# Substitutions in a minibinder against a xylose isomerase-like TIM barrel protein

The target was a xylose isomerase-like TIM barrel domain-containing protein.

Target sequence: MSTHVAMSSSCLFLGSMPEVFRTASELGYDSVEVLVTHQRTTQLTHELLDAVQTYQIPISAIHAPTLFFTQQVWGRPWTKIQLAAKMVEEVGAEVVVAHPPFAWQHKYAESFVEGIRAVGDMTGVKIAVENMYPWRVAGRELLMYRPHWDPRRFDYEWVTWDFSHASIAKVDSLVAVRELLPRLGHVHLTDGNDGGTSDEHLVPGHGEQPVAETLQLLGASSWEGVIGVEINTRGADDDEARDAMLAESLDFARTHMALGAAQSAEGTGAEPAEPTEGPEGPGSHSV

Starting binder: MTLKELVLFYLVEADEYKNGNKDLLDDIFSEYSGEYKSIVSEIVDFASDFLSENGKSLDDDTYDVDDDFMEDLMDKLWEFVKRRFGFGDDF

Modelled complex:
Amino acid sequence: MSTHVAMSSSCLFLGSMPEVFRTASELGYDSVEVLVTHQRTTQLTHELLDAVQTYQIPISAIHAPTLFFTQQVWGRPWTKIQLAAKMVEEVGAEVVVAHPPFAWQHKYAESFVEGIRAVGDMTGVKIAVENMYPWRVAGRELLMYRPHWDPRRFDYEWVTWDFSHASIAKVDSLVAVRELLPRLGHVHLTDGNDGGTSDEHLVPGHGEQPVAETLQLLGASSWEGVIGVEINTRGADDDEARDAMLAESLDFARTHMALGAAQSAEGTGAEPAEPTEGPEGPGSHSV
Amino acid sequence: MTLKELVLFYLVEADEYKNGNKDLLDDIFSEYSGEYKSIVSEIVDFASDFLSENGKSLDDDTYDVDDDFMEDLMDKLWEFVKRRFGFGDDF
């Protein structure tokens, strides 16, 4: 299968890069997604390549340090994007994941739509812009990402879709992914409860997003890309419980991708992807 | 949002990142617990001092602050949380 199910380094809370790579390799993930943070080993190509060789698992995605907490990592906003693209080339990854600008980053936001395309064109690297969500502060709903948190509004060449962000934004991921399919470069596989205010990053199937159905759509369409598992494991009692959450998420991804592919191959006339409300939640076997 | 709210969100993100703690957000916007009151006061006072030295206030709107100053504020907030939470040399 040319589609990779990757484990995001963010799944291991404060885990070292060796621990991330070892865990992903031992659980049978296809690759690692590296989130660049203040942790120096996430910023150093040589250290990352050493981990690839030691644990025999490749890197498929680099998440640029565009989180609220990582703003000073790699300095100026366009430098973050360019260094992430360079890292993709150096480690042999496939895609950069980047958030849209924060609302206060005036110059960056004004140039962002055209600038992302320009960096992608100049480097030949896929730069996927991720869906975000409105912030809710003291009873107010704030537009904290510019030009907007919904990448469907713009002609970005590549998009990342995150199911937890979609739950906060009250977006039906099946509808959105169907619309984005020709330019969907990457997925953050997770889950969340619709209408929540917290970015929950639940194990797929444990929330209210149509995650199973969306993965089946991808499988049925012969979509090729990176599925980065990005779940919050902080509630796990120990490493064994954490690894069980990660193993469940990997199995979920492979099961539903394969189910979609099999249904399409049987010639049953897969239901057309229409922009309508999906059925009730994901399959019952995940509850 | 105000610069104060931004500073408090930065603290929440740093605490979650370092300690995995999700309780700070709820405590800040509903009622401070004794455990968190000290660090909230510390970062607010730190930010207030930095802002006032530059002719700004915690009540200022984030949209009215230029990009260069916001980057300086983020650098200061990082230096504060790095020291206060004890991030190691690997960070």
């Amino acid at each position: 299968m040319s589609t990779h199910v990757a484990m995001s380094s963010s799944c291991l809370f404060l885990g070292s890069m060796p621990e991330v790579f070892r865990t992903a390799s031992e659980l049978g993930y296809d690759s690692v997604e590296v989130l660049v943070t203040h942790q120096r080993t996430t910023q150093l190509t040589h250290e990352l390549l050493d981990a690839v060789q030691t644990y025999q698992i490749p890197i498929s995605a680099i998440h640029a340090p565009t989180l609220f907490f990582t703003q000073q990592v790699w300095g100026r906003p366009w430098t973050k994007i360019q260094l992430a693209a360079k890292m993709v080339e150096e480690v042999g990854a496939e895609v950069v994941v980047a958030h849209p600008p924060f609302a206060w980053q005036h110059k960056y936001a004004e140039s962002f739509v055209e600038g992302i395309r320009a960096v992608g064109d100049m480097t030949g690297v896929k730069i996927a812009v991720e869906n975000m969500y409105p912030w809710r502060v003291a009873g107010r709903e704030l537009l904290m990402y510019r030009p907007h948190w919904d990448p469907r509004r713009f002609d970005y060449e590549w998009v990342t879709w995150d199911f937890s962000h979609a739950s906060i934004a009250k977006v039906d991921s099946l509808v959105a992914v169907r619309e984005l399919l020709p330019r969907l470069g990457h997925v953050h596989l997770t889950d969340g409860n619709d209408g929540g205010t917290s970015d929950e990053h639940l194990v797929p199937g444990h929330g209210e997003q149509p995650v199973a159905e969306t993965l089946q759509l991808l499988g049925a369409s012969s979509w090729e890309g990176v599925i980065g598992v990005e779940i919050n494991t902080r509630g796990a009692d120990d490493d064994e419980a954490r690894d069980a959450m990660l193993a469940e998420s990997l199995d979920f991804a492979r099961t539903h991708m394969a189910l979609g592919a099999a249904q399409s191959a049987e010639g049953t006339g897969a239901e057309p992807a229409e922009p309508t409300e999906g059925p009730e939640g994901p399959g019952s076997h995940s509850v | 949002m105000t610069l104060k709210e931004l500073v408090l969100f930065y603290l929440v993100e740093a605490d979650e990142y370092k300690n995995g703690n999700k309780d700070l957000l709820d405590d800040i916007f509903s009622e401070y617990s004794g455990e968190y009151k000290s660090i909230v006061s510390e970062i607010v006072d730190f930010a207030s001092d930095f802002l006032s030295e530059n002719g700004k206030s915690l009540d200022d709107d984030t949209y009215d602050v230029d990009d260069d100053f916001m980057e300086d504020l983020m650098d200061k907030l990082w230096e504060f949380v790095k020291r206060r939470f004890g991030f190691g040399d690997d960070f």

Nothing here was measured: every structure and every effect on binding was predicted by computer.

## 1. L6V + T62I

Carrying L6V + T62I, the binder was predicted to bind like the starting design, which remained the working design. In the binder's first helix, L6 had rested against target F68 and W104, whereas the shorter valine only grazed F68. Isoleucine at loop position 62 packed on W104, which threonine had hardly reached, so one hydrophobic contact may have offset another.

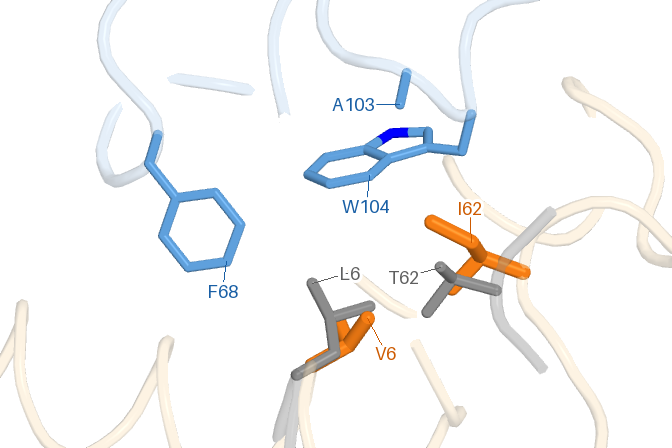
T62I and L6V near target F68, A103 and W104, with old side chains gray, new ones orange and target residues blue. In every panel, a dashed line is a polar contact in that particular model; a bond that most other predictions lack is treated as absent in the text.

## 2. K22I + D75Y

Predicted binding strength for K22I + D75Y seemed level with the working design, and neither substitution was kept. Binder loop residue 22 only brushed target S198 and N232, whether lysine or isoleucine. Position 75, in the fourth helix, stayed similarly marginal to target Q72. Such peripheral sites probably had little to gain or lose.

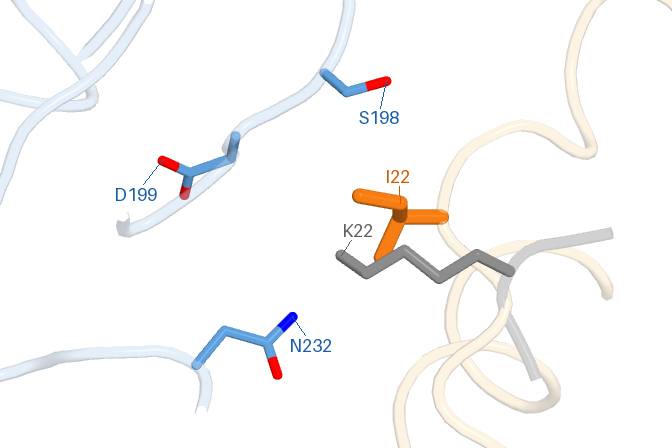
K22I beside target S198, D199 and N232.

## 3. F87V + D89F

Computed affinity following F87V + D89F turned out lower, so the pair was dropped. In the binder's tail, F87 had packed on target F69, but valine made no lasting contact, and neither did the new F89. Binder D90 also lost its backbone hydrogen bond to target R40. The tail had plausibly lost an aromatic anchor without finding another.

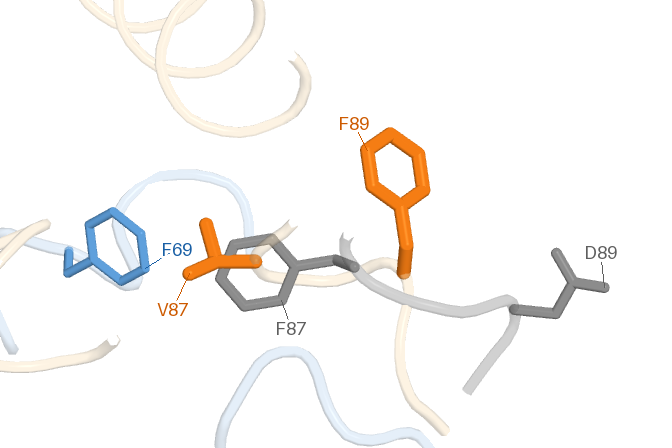
F87V and D89F near target F69.

## 4. Y63T + M74H + W78T + V81Q

The modelled interaction of Y63T + M74H + W78T + V81Q lost strength, and the working design stood. Binder W78 had covered target H38, F69 and Q72, while threonine reached only Q72. Histidine at 74 exchanged packing on F68 for contacts with Q71 and W104, including hydrogen bonds. T63 gave up tyrosine's hold on A103 and H106, and Q81 made no stable contact. The new polar bonds apparently could not repay the lost packing.

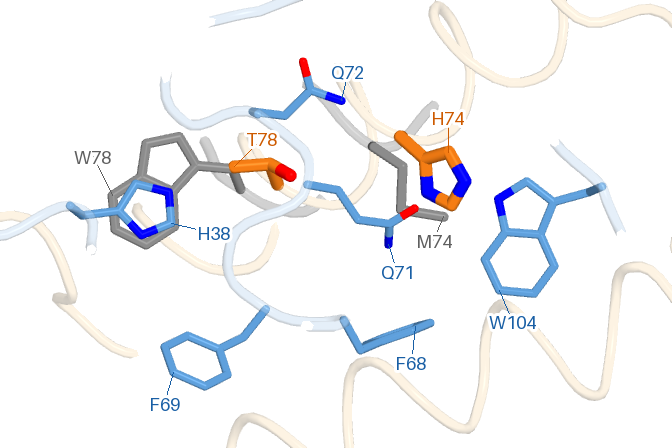
M74H and W78T among target H38, F68, F69, Q71, Q72 and W104.

## 5. Y10F + Y63H + D67E + D75N

With Y10F + Y63H + D67E + D75N, the predicted result was no real change in binding, and none was retained. Binder F10 packed on target F68 and F69 as tyrosine had, suggesting that the hydroxyl was dispensable. E67 preserved aspartate's hydrogen bonds to the backbone of target H106 and K107. H63 kept its contact with A103 but lost a backbone bond to H106, and N75 remained peripheral.

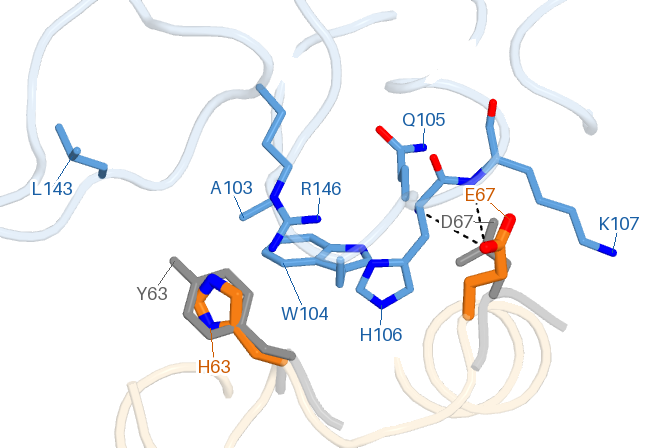
D67E and Y63H near target A103, W104, Q105, H106, K107 and R146.

## 6. Y10V + D90W

Carrying Y10V + D90W, the binder was expected to bind about as well as the working design, which stayed. Valine at 10 kept target F68 but lost F69. Tryptophan at 90 traded a backbone bond with target R40 for packing on F13 and L14. The binder shifted, bringing its F9 from target V137 to W104, with gains and losses that apparently balanced.

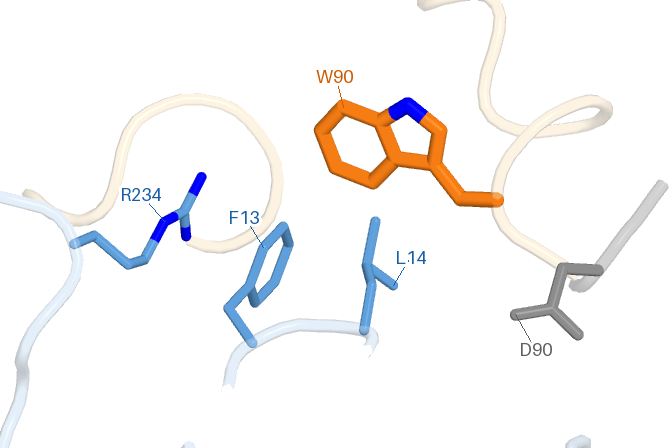
D90W near target F13, L14 and R234, with the old binder overlaid on the new pose.

## 7. F29N + T62I

Predicted binding strength for F29N + T62I seemed higher, and this variant became the working design. In the binder's second helix, F29 had packed on target V137; asparagine instead hydrogen-bonded to the backbone of A138. I62 packed on target A103 and made a backbone bond to H106. The binder also repositioned, its F9 leaving target F68 and V137 for F102 and W104. T62I had brought no gain alongside L6V, which hinted at a role for N29, but neither substitution was tested alone.

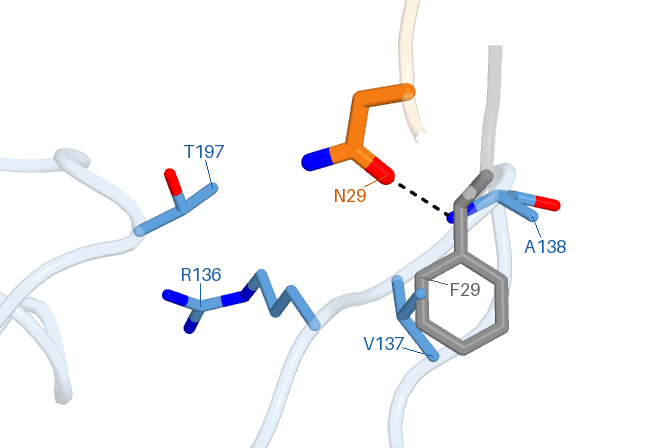
F29N near target R136, V137, A138 and T197, with the old binder overlaid on the new pose.

## 8. A14L + K18E

Computed affinity following A14L + K18E came out lower, and both were discarded. Binder A14 had lightly touched target F68, while leucine packed on F69. E18 kept the backbone bond to target R234, but binder Y10 lost its hydrogen bond to Q71. The larger leucine may have disturbed the first helix's fit, though the contacts offered no clear explanation.

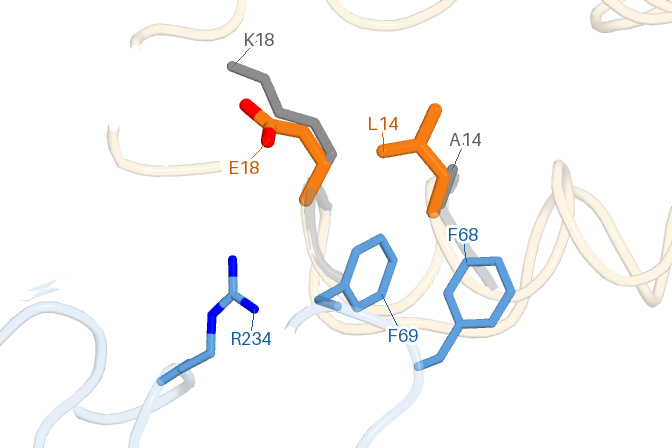
A14L and K18E near target F68, F69 and R234.

## 9. Y10M + Y17F + K18R + K22G

The modelled interaction of Y10M + Y17F + K18R + K22G gained strength, and all four entered the working design. Binder M10 kept target F68 but released Q71. F17 preserved tyrosine's packing on target F13 and F69 and its backbone bond to R234. R18 lost its own bond to R234, and G22 only grazed S198.

The new contacts arose elsewhere: binder F9 left target W104 and gained Y145, L25 reached W135, and G20 made a backbone bond to N232. A flexible glycine at 22 may have let the loop settle, but the four effects could not be separated.

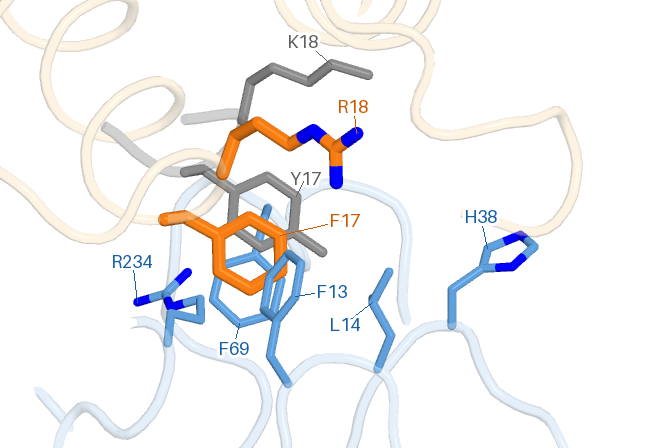
Y17F and K18R near target F13, L14, H38, F69 and R234.

## 10. E5D + D67E

With E5D + D67E, binding was predicted to be essentially unchanged, so the working design stood. Binder D5 preserved the salt bridge to target R140 and the packing on L142. E67 again bonded to the backbone of H106 and K107, adding contact with Q105. At both sites, the carboxylate seemed to matter more than side-chain length.

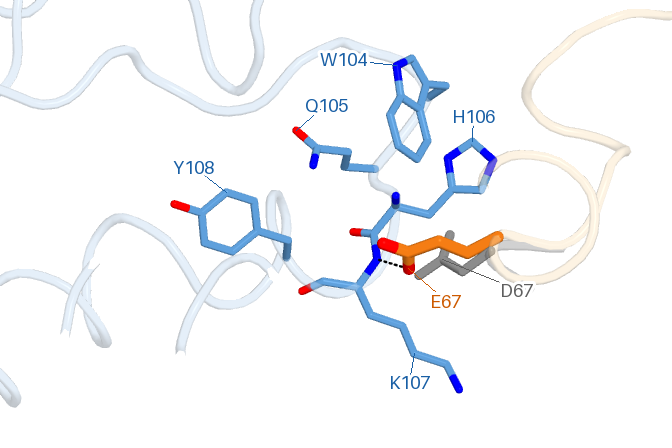
D67E beside target W104, Q105, H106, K107 and Y108.

## 11. F9Y + F17A + E79R + F91W

Carrying F9Y + F17A + E79R + F91W, the binder was predicted to bind worse, and the set was dropped. Binder Y9 hydrogen-bonded to target Y145 instead of packing on it, and reached W104. A17 lost target F13, while R79 lost glutamate's hydrogen bond to Q72. W91 spread over target F13, L14, H38 and F69, yet this broader contact did not rescue the variant.

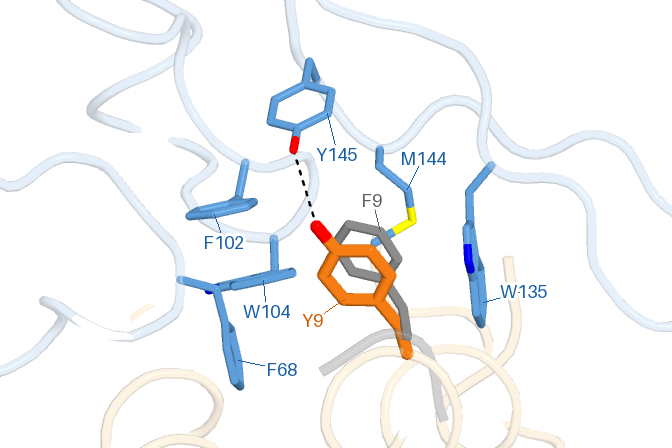
F9Y among target F68, F102, W104, W135, M144 and Y145.

## 12. G20R + E79R

Predicted binding strength for G20R + E79R was far lower, and neither was kept. Binder G20 had made a backbone bond to target N232; arginine lost it and merely skimmed D199, H201, N232 and R234. Binder L25 came away from target W135 and V137, and R79 again failed to engage Q72. Glycine may have allowed a close loop approach that arginine could not, although E79R could also have contributed.

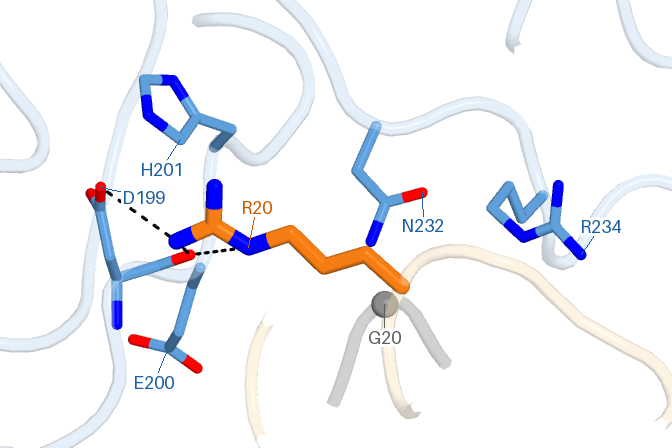
G20R near target D199, E200, H201, N232 and R234.

## 13. F9W + F17V + N19Y + L25M

Computed affinity following F9W + F17V + N19Y + L25M turned out lower, leaving the working design in place. Binder W9 gained target F68 and W104 but lost Y145. V17, like alanine before it, missed target F13, suggesting that a ring was needed to span F13 and F69. M25 lost target T197, and Y19 stayed marginal to R234.

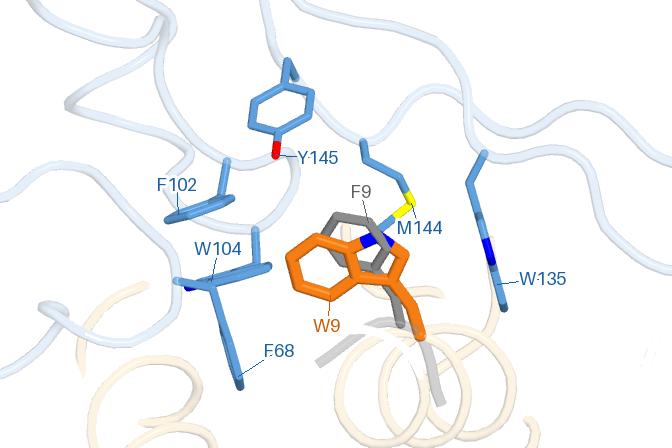
F9W among target F68, F102, W104, W135, M144 and Y145.

## 14. F9Y + L25R + D75L + F91I

The modelled interaction of F9Y + L25R + D75L + F91I weakened, and the set was discarded. Binder Y9 again bonded to target Y145, this time losing F102. R25 bonded to the backbone of target T197 but abandoned W135 and V137, a hydrophobic surface probably ill suited to a charge. L75 swapped a hydrogen bond to target Q71 for packing on Q72, and I91 lost target L14.

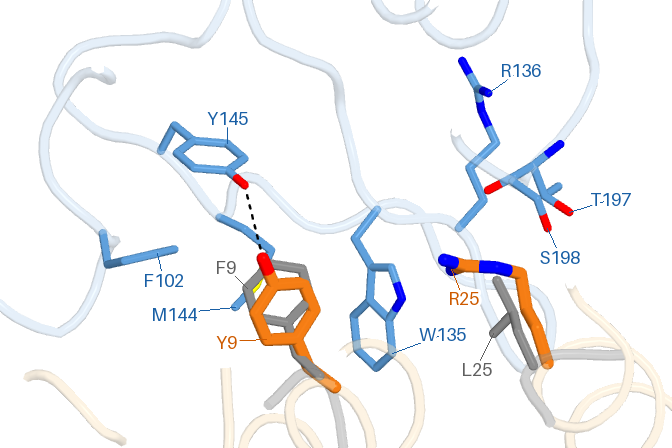
F9Y and L25R near target F102, W135, R136, M144, Y145, T197 and S198.

## The final design and what the target favored

Variant 9 was the best overall and was predicted to bind far better than the start, with a confidently modelled interface. It carried Y10M + Y17F + K18R + K22G + F29N + T62I.

Final binder: MTLKELVLFMLVEADEFRNGNGDLLDDINSEYSGEYKSIVSEIVDFASDFLSENGKSLDDDIYDVDDDFMEDLMDKLWEFVKRRFGFGDDF

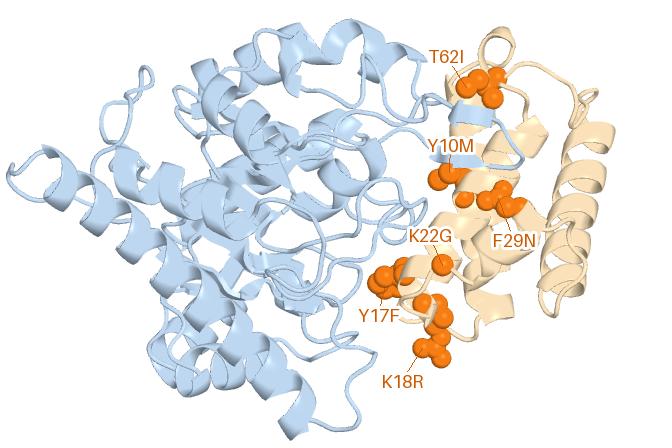
The final complex, with the target pale blue, the binder pale orange and side chains that differ from the start as orange spheres.

The predictions favored hydrophobic side chains over the target's aromatic surfaces. Binder F9 sat among target F102, W135, M144 and Y145, F17 spanned F13 and F69, L25 covered W135 and V137, and W78 lay against F68 and F69. Binder L6, M70 and M74 packed on target W104, while position 10 accepted several nonpolar side chains against F68.

Around these contacts, the models favored an acid of either length at binder 5 for target R140, and at 67 for the H106 and K107 backbone. They also favored glycine at 20 beside target N232, and asparagine at 29, paired with isoleucine at 62, for the A138 backbone.

Predicted binding fell in variants that enlarged F9 or A14, shrank F17, W78 or F87, or put arginine at 20, 25 or 79. Each came with other substitutions, so these were grounds for caution rather than proven individual penalties.